# Fitting an antibody to a DUF6894 protein, swap by swap

The surface in question spans a helix, neighbouring strands and a loop, with hydrophobic side chains scattered among charged and polar ones. It belongs to a DUF6894 domain-containing protein from Methylobacterium, and the binder is an antibody Fv. Every structure and outcome here is computed, and no binding has been measured.

Target sequence: MPRYYLDLHDEQSTTRDTVGIECADGDAVGVMANRLLAEVAAHEPIIAGQKTLLASVRDEAGHVVYASTLNLTGTRVQIPAKVPPTQVILQVA

Starting Fv: VH: QVQLVQSGAEVKKPGASVKVSCKAFGYRYFIFQSHWVRQAPGQGLEWVGWIQAVLDLQNYAQKFQGRVTMTRDTSISTAYMELSRLRSDDTAVYYCARPLSDIEYGFIWGQGTMVTVSS VL: DIQMTQSPSSVSASVGDRVTIACRASESVGNYLNWYQQRPGKAPQLLIYAASSLQSGVPSRFSGSGSGTDFTLTINSLQPEDFATYYCQQIKTQPVTFGGGTKLEIK

The predicted pose of the binder on its target:
């Protein structure tokens, strides 16, 4: 059964998989890479700003055979201050 | 500083089960495999299996298939190995071990948990 | 499964001696081979990784060589603290497997 190595990259670090996992086909390993990204994002959440995570899959020869990126952007929504009621203009087509 | 701390020694009767814990300190536990290796008194090292905590995937050595269950609690960075239907030849020190970062290859080991199976 | 055959199973030597321990894999493991030292009552400690690279803090009297199927750990000028059991480990394929160990004893 082929072995694949799932590396995780963020803006500041790379975590290299030195042991790997055995997986029957490339679609299954792609699903695992996507799941890895989702789990890491869930455990390292952000409130505001941007987070980019990259998972890369290496085969036994060291070649990257799949890559997946997760981009998360969080924004606080500001509630508008009260506006005097005299200036509400509606457009009717 | 990376460290693996295991639960304390256990004495069990044949037919019982034992659950050993391994808590990780000082790294992102959820992105690493946790391996389990045992050593009977005066004997060599024997690989039991591993768990990939993030993906909740396990791989068990054939000898232990059907008797071992590896689980985890990611909220406290802890991996578990449970061995059921214990027999006297399961008496051993059980180690958790995990790969080091890509700068330093190889395994870092917990202190070991002695499990004694006797009548 | 890759079987790891370690020889000798034990060796008696004196302080100052040179000792060589062999490890043979049943199929190629490339350079995915580690060596560990285990003192009585202690967990194994990493000595050599990637067949020949010294782990941080390991004395230079330890060296590893080999690739593929045949590997050697050499200890030059034995010290009293070197009397322990040594294990090779392959991490190329799962299951991860170990050699049977070599016990190094004081002559």
């Amino acid at each position: 059964m082929p072995r694949y190595y799932l590396d995780l990259h963020d803006e500041q670090s790379t975590t290299r998989d030195t042991v790997g996992i055995e997986c029957a086909d490339g679609d299954a390993v792609g699903v695992m890479a996507n799941r890895l990204l989702a789990e890491v994002a869930a455990h390292e959440p952000i409130i505001a700003g941007q987070k980019t995570l990259l998972a890369s899959v290496r085969d036994e020869a060291g070649h990257v055979v799949y890559a997946s990126t997760l981009n998360l952007t969080g924004t606080r929504v500001q509630i508008p201050a009260k506006v005097p009621p005299t200036q509400v203009i509606l457009q009717v087509a | 500083q990376v460290q693996l701390v295991q639960s304390g020694a256990e004495v069990k009767k044949p037919g019982a089960s034992v659950k050993v814990s391994c808590k990780a300190f000082g790294y992102r536990y959820f992105i690493f495999q946790s391996h389990w290796v045992r050593q009977a008194p005066g004997q060599g090292l024997e690989w039991v299996g591993w768990i990939q905590a993030v993906l909740d995937l396990q791989n068990y050595a054939q000898k232990f298939q059907g008797r071992v269950t590896m689980t985890r609690d990611t909220s406290i960075s802890t991996a578990y190995m449970e061995l059921s239907r214990l027999r006297s030849d399961d008496t051993a020190v059980y180690y958790c071990a995990r790969p080091l970062s890509d700068i330093e290859y190889g395994f870092i080991w917990g202190q070991g948990t002695m499990v004694t199976v006797s009548s | 499964d890759i079987q790891m055959t370690q020889s000798p199973s034990s060796v008696s030597a004196s302080v100052g001696d040179r000792v060589t321990i062999a490890c043979r894999a049943s199929e190629s493991v490339g350079n995915y081979l580690n060596w560990y030292q285990q003192r009585p009552g202690k967990a194994p400690q990493l000595l050599i990784y990637a067949a020949s690279s010294l782990q941080s803090g390991v004395p230079s009297r330890f060296s590893g060589s080999g690739s593929g199927t045949d590997f050697t750990l050499t200890i030059n000028s034995l010290q009293p603290e070197d009397f322990a059991t040594y294990y090779c480990q392959q991490i190329k394929t799962q299951p991860v497997t170990f050699g049977g160990g070599t016990k190094l004893e004081i002559k």

Binder residues carry HC or LC for the heavy or light chain, and bare residue names belong to the target. Numbering runs sequentially along each chain rather than following an antibody scheme. The starting design, which cannot be placed reliably on the target, is the first running best.

## Round 1: HC F30Y

With HC F30Y in CDR-H1, the modelled interaction gets stronger. The Fv now has a credible pose, with the tyrosine resting against V40 and H43 on the helix and hydrogen bonding to E44. The added hydroxyl plausibly suits a spot where hydrophobic surface meets an acidic side chain. The swap is kept.

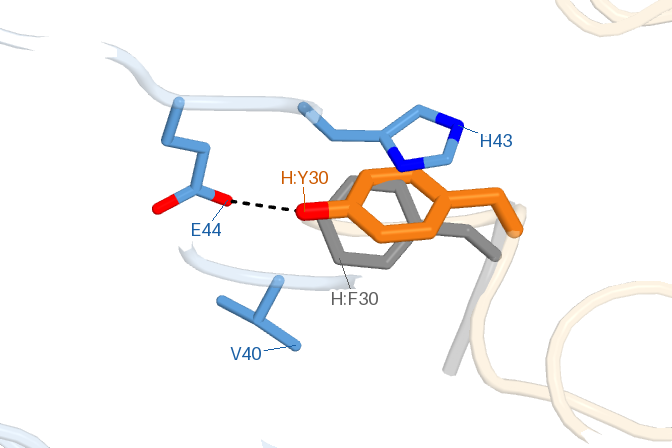
HC F30Y beside V40, H43 and E44, with the old side chain in gray, the new one in orange and target residues in blue. In every panel, a dashed line is a polar contact in that particular model; a bond that most other predictions lack is treated as absent in the text.

## Round 2: HC L100D

HC L100D, in CDR-H3, strengthens the modelled interaction and joins the running best. Leucine and aspartate make the same backbone hydrogen bond to T18, while nearby HC D102 gains a backbone hydrogen bond to R16. The benefit may therefore be indirect, through the way the loop sits.

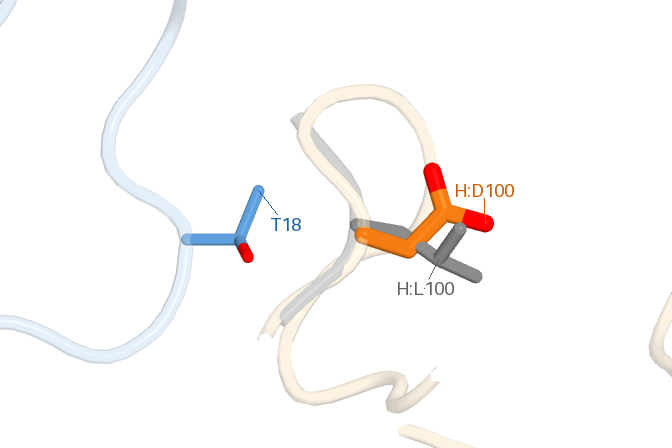
HC L100D with the target's T18.

## Round 3: HC I31R

After HC I31R in CDR-H1, the modelled interaction gets much weaker. Isoleucine lies against T15 and L36. Arginine instead reaches L8 and V40 and forms salt bridges with D10 and E44, close to the positive K51.

The pose shifts, HC Y30 leaves V40, and HC R28 trades its L8 contact and E44 salt bridge for a hydrogen bond to S13. The two arginines may be competing for one acidic patch. The swap is dropped.

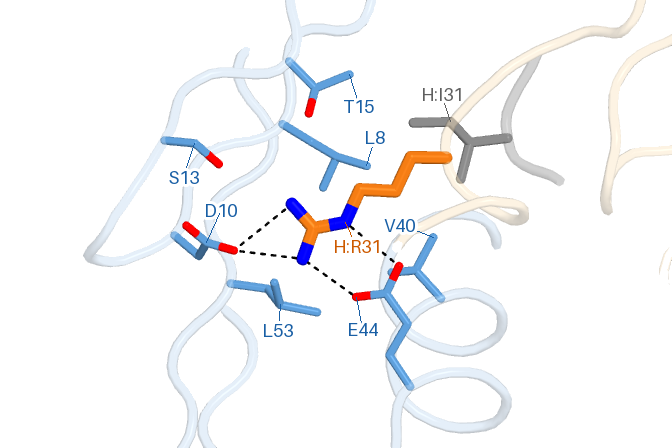
HC I31R among L8, D10, T15, V40 and E44.

## Round 4: HC R28K, HC D100S, LC Y32R

This round combines HC R28K in CDR-H1, HC D100S in CDR-H3 and LC Y32R in CDR-L1, and the modelled interaction weakens sharply. Lysine retains the salt bridges to D10 and E44, and serine the backbone bond to T18. LC R32, however, puts a positive charge beside R3, where the tyrosine had packed, and CDR-H2 loses contacts with I21, R35 and L36. Repulsion is a reasonable suspect, though it is not tested alone. All three are discarded.

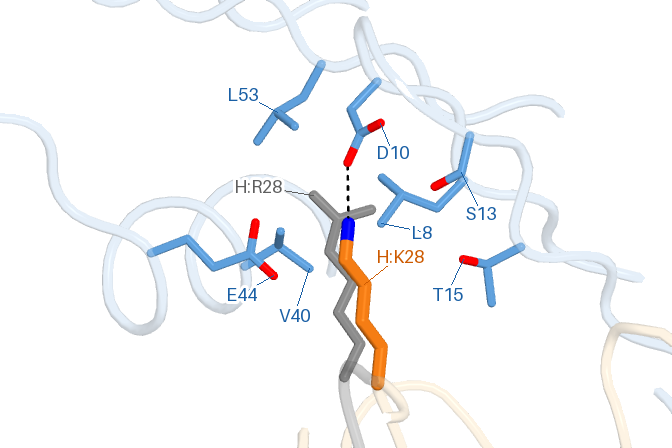
HC R28K with L8, D10 and E44 among the surrounding residues.

## Round 5: HC V54A

HC V54A shortens a CDR-H2 side chain, and the modelled interaction gets weaker. Alanine still touches E39, but the backbone hydrogen bond to R35 passes to HC L55. Farther off, HC L57 leaves I21 and CDR-H3 loses backbone bonds to R16 and T18, suggesting that the Fv seats differently. The running best keeps valine.

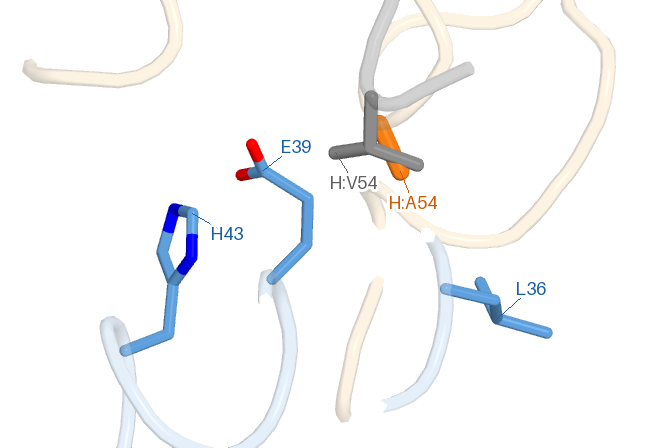
HC V54A near L36, E39 and H43.

## Round 6: HC S101N

The CDR-H3 swap HC S101N makes the modelled interaction much weaker. Serine only grazes the target, whereas asparagine packs against T15 and hydrogen bonds to the backbone of T14 and R16. Meanwhile, the binder's backbone bonds to R16, T18 and R35 disappear. The new local contacts seem to cost more than they return, and serine stays.

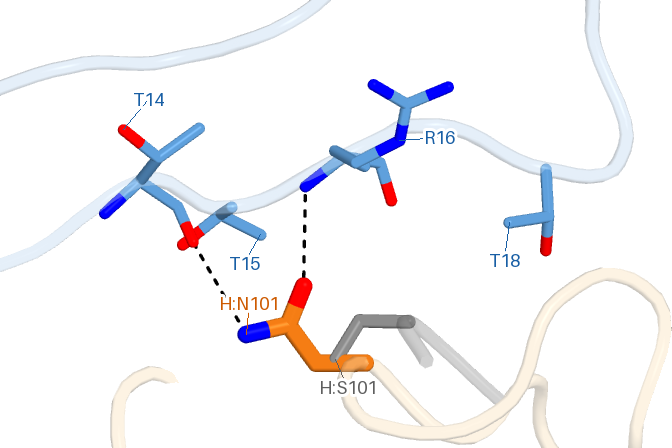
HC S101N alongside T14, T15, R16 and T18.

## Round 7: HC D56Y

With HC D56Y in CDR-H2, the modelled interaction is essentially unchanged. Aspartate hardly reaches R35, while tyrosine lies against it, and the backbone bond to R35 moves from HC V54 to HC L55. The extra packing brings no evident benefit and is not carried forward.

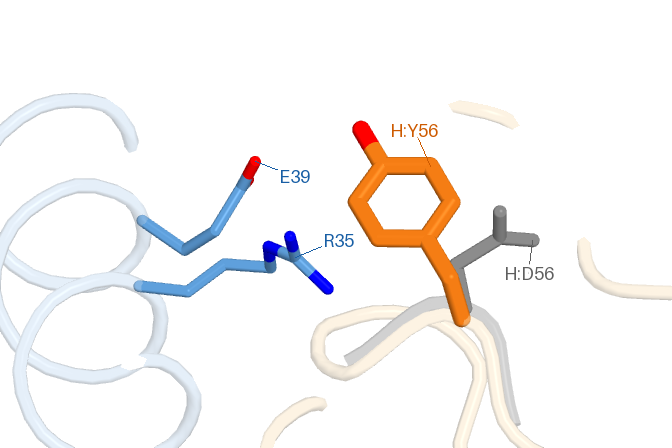
HC D56Y next to R35 and E39.

## Round 8: HC I103H

HC I103H in CDR-H3 leaves the modelled interaction far weaker. Isoleucine skims R16 and T18, and histidine finds no lasting partner. Backbone bonds to T18 and R35 are lost elsewhere, along with the HC L57 contact on I21. So little direct contact cannot explain the drop, which may reflect a change in loop shape. The running best stands.

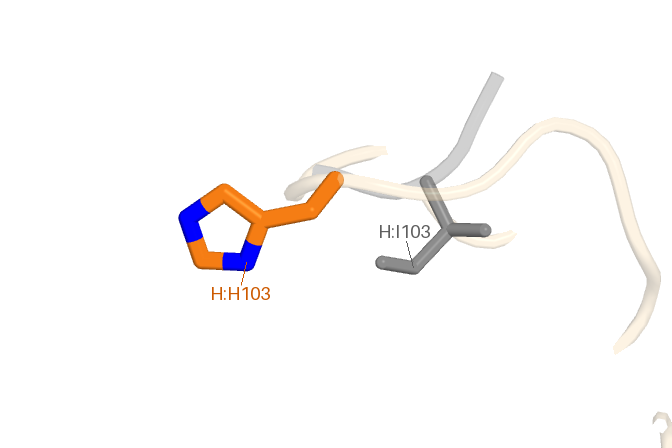
HC I103H, with the old binder laid onto the new pose and no target residue near enough to draw.

## Round 9: HC E104A

When HC E104A removes a charge from CDR-H3, the modelled interaction gets much weaker. Glutamate forms a salt bridge with R16, and with alanine the Fv no longer has a dependable pose. That charge pair appears to anchor this version of the binder, so glutamate remains.

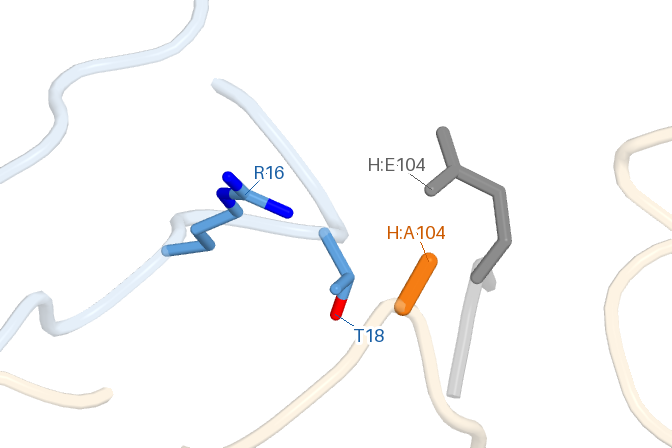
HC E104A with R16 and T18.

## Round 10: HC Q33Y, HC V54A, HC I103T

HC Q33Y, HC V54A and HC I103T alter all three heavy-chain CDRs, and the modelled interaction gets stronger. Where glutamine bonded to the backbone of G20, tyrosine spreads over D17, V19 and I21 and hydrogen bonds to D17. HC A54 still meets E39, and HC T103 has no steady contact. HC W50 also settles onto V19, although a few other contacts go.

Since HC V54A alone was unfavorable, the tyrosine is an appealing explanation, but its effect is not isolated. All three enter the running best.

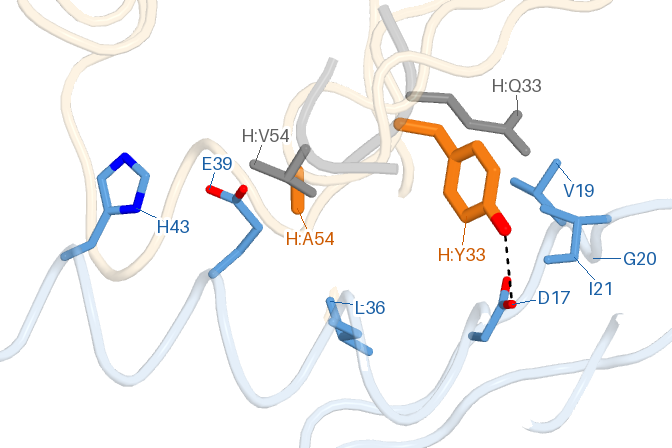
HC Q33Y and HC V54A with D17, V19, G20, I21 and E39.

## Round 11: HC F32I, HC Y33D, HC L57I

With HC F32I and HC Y33D in CDR-H1 and HC L57I in CDR-H2, the modelled interaction becomes far weaker. Beforehand, HC F32 covers T15, HC Y33 covers D17, V19 and I21, and HC L57 spans I21 and M32. Afterwards there is no trustworthy pose to inspect. Replacing an aromatic ring with a negative charge beside D17 looks costly, though the other swaps may contribute. None is kept.

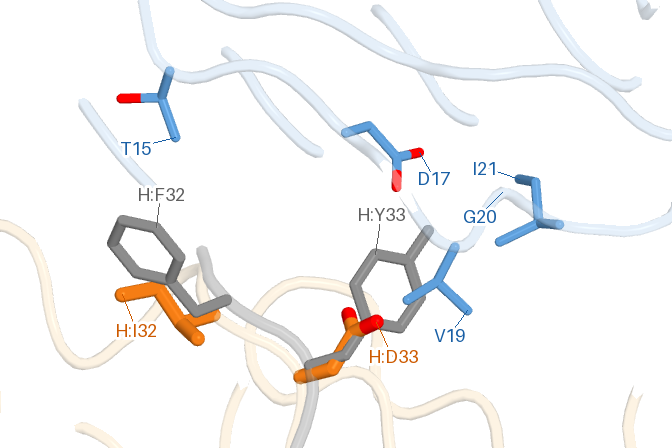
HC Y33D and HC F32I near T15, D17, V19 and I21.

## Round 12: HC R28K, HC I31R, HC E104A

HC R28K, HC I31R and HC E104A return together, and the modelled interaction strengthens, giving a new running best. HC R31 exchanges isoleucine's contacts on T15 and L36 for V40 and salt bridges with D10 and E44, while still touching L8. HC K28 rests on E44 without the bridges its arginine made. HC A104 gives up the R16 salt bridge but keeps the packing there and the backbone bond to T18.

Each swap was previously part of a losing round. Perhaps lysine leaves the acidic patch open to HC R31, and that anchor makes the glutamate dispensable.

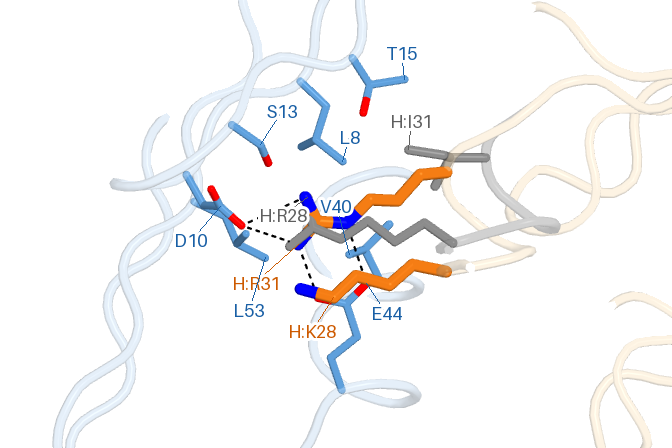
HC I31R and HC R28K around L8, D10, V40 and E44.

## Round 13: HC F32Y, HC S101N, LC Q94T

Combining HC F32Y and HC S101N with LC Q94T in CDR-L3 greatly weakens the modelled interaction. Tyrosine meets T15 as phenylalanine did, and asparagine again bonds to the T14 backbone. The shorter LC T94 loses glutamine's hydrogen bond to the V19 backbone, HC Y33 slips off I21, and HC A104 lets go of R16 and T18. The hold on the target loop seems to loosen broadly, and the set is rejected.

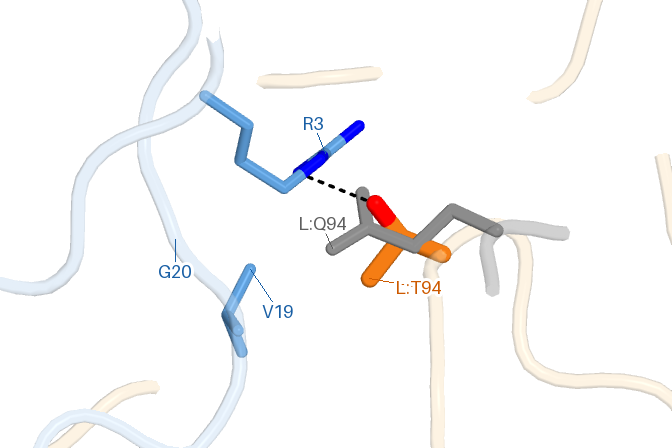
LC Q94T beside R3, V19 and G20.

## Round 14: HC K28G, HC H35W, HC S101E

The swaps are HC K28G and HC H35W in CDR-H1 plus HC S101E in CDR-H3, and the modelled interaction gets much weaker. Glycine surrenders most of lysine's contact with E44. Tryptophan packs against V19, which histidine only brushed, and glutamate stays at the fringe near T14 and T15. Losing positive charge near the acidic patch or crowding in a large ring could each matter, but the contacts do not settle it. The running best is unchanged.

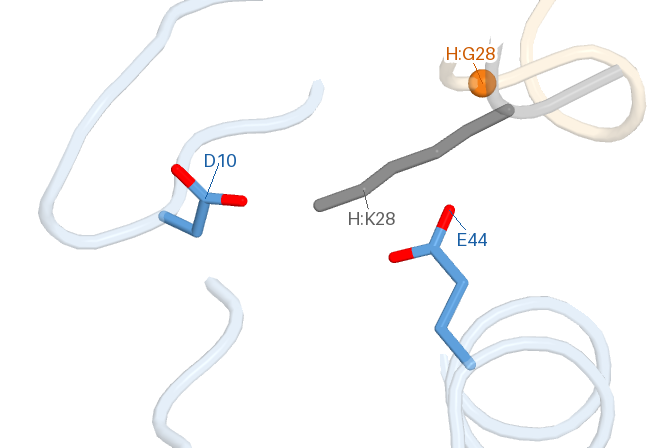
HC K28G with D10 and E44.

## Round 15: HC Y30A, HC F32T, HC S101F

HC Y30A and HC F32T in CDR-H1 come with HC S101F in CDR-H3, and the modelled interaction gets stronger. Alanine sits against V40, whereas tyrosine leaned on H43. Threonine lacks phenylalanine's contact with T15, and HC F101 only skirts S13, T14 and T15. These contacts do not explain the gain, though a less bulky CDR-H1 might fit more easily. All three carry forward.

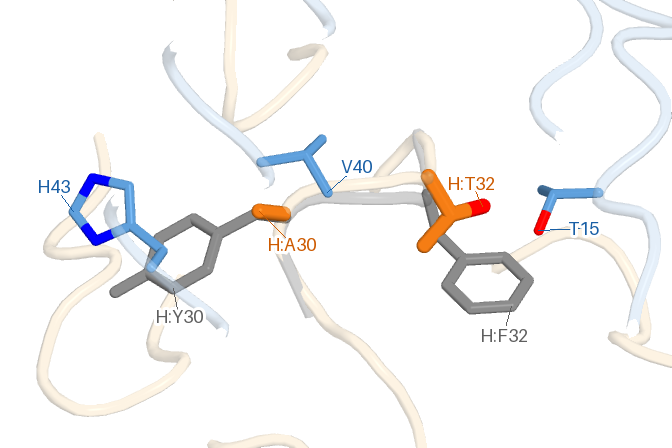
HC Y30A and HC F32T with T15, V40 and H43.

## Round 16: HC A30R, HC L57H, HC Y105N

Under HC A30R, HC L57H and HC Y105N, one in each heavy-chain CDR, the modelled interaction turns far weaker. Arginine trades alanine's V40 contact for packing and a hydrogen bond at H43. Histidine occupies leucine's place on I21 and M32, and asparagine stays on T18 while adding hydrogen bonds to it and the R16 backbone.

Elsewhere, some packing is gained, but HC K28 loses a D10 salt bridge present in the running best, HC T74 leaves H43 and HC A104 leaves R16. Those losses, or a polar ring on hydrophobic surface, may outweigh the new bonds. The swaps are dropped.

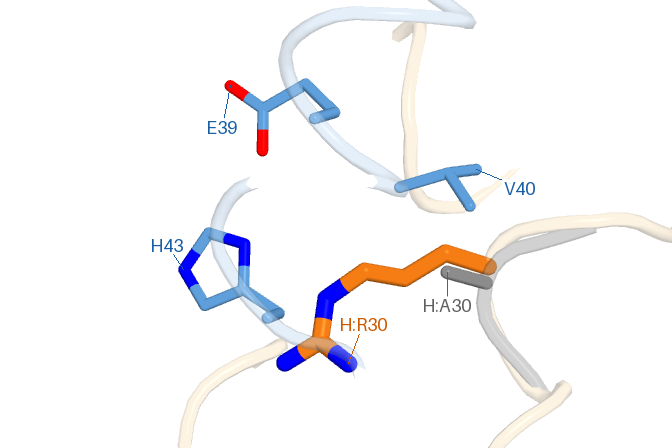
HC A30R near E39, V40 and H43.

## Round 17: LC Y32M

LC Y32M in CDR-L1 leaves the modelled interaction about where it was. Tyrosine now only brushes R16, and methionine does no more at T18, which fits a position at the rim of the interface. Tyrosine is retained.

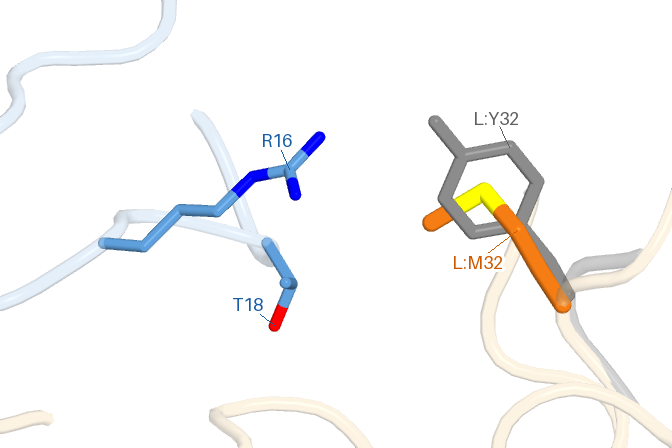
LC Y32M with R16 and T18.

## What this target wants from a binder

The overall best is the design from round 15, with a confidently predicted interface and a much stronger modelled interaction than the start. Its HC carries R28K, F30A, I31R, F32T, Q33Y, V54A, L100D, S101F, I103T and E104A, and its LC is unchanged.

Final Fv: VH: QVQLVQSGAEVKKPGASVKVSCKAFGYKYARTYSHWVRQAPGQGLEWVGWIQAALDLQNYAQKFQGRVTMTRDTSISTAYMELSRLRSDDTAVYYCARPDFDTAYGFIWGQGTMVTVSS VL: DIQMTQSPSSVSASVGDRVTIACRASESVGNYLNWYQQRPGKAPQLLIYAASSLQSGVPSRFSGSGSGTDFTLTINSLQPEDFATYYCQQIKTQPVTFGGGTKLEIK

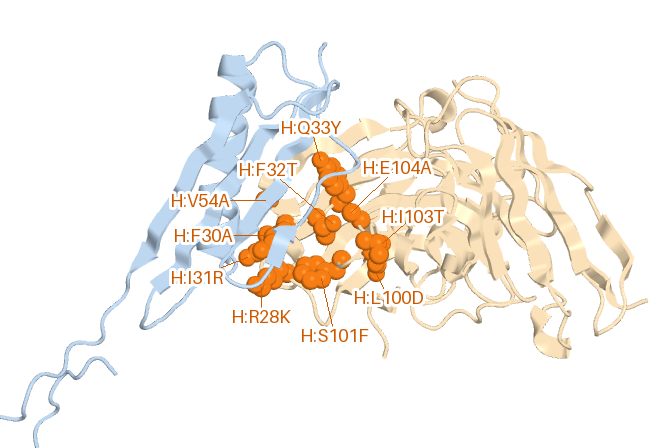
The whole final complex, with the target in pale blue, the binder in pale orange and side chains that differ from the start as orange spheres.

The predictions favor positive charge facing D10 and E44. HC R31 pairs with both while lying across L8 and V40, supported by HC K28. That arginine succeeds in a design with lysine at HC 28 and fares badly when simply added beside HC R28.

They also favor aromatic and aliphatic cover for the target's loop and helix. HC Y33 lies over D17, V19 and I21, HC W50 meets V19, and HC L57 spans I21 and M32. HC L55 rests on M32, R35 and L36, while the small HC A30 and framework HC T74 reach V40 and H43, respectively.

Around R16 to V19, the favored design relies on close packing and hydrogen bonds involving backbone, through HC A104, HC Y105 and LC Q94. Alanine at HC 104 works alongside the new CDR-H1 charges, whereas the earlier design depends on glutamate there.

The predictions argue against asparagine at HC 101 and histidine at HC 103. With less certainty, because these came in groups, they discourage an acid beside D17, a positive charge beside R3 and glycine at HC 28. Above all, they favor judging a swap in context: a new hydrogen bond can come at the cost of contacts elsewhere, and a swap that loses alone can belong to a winning combination.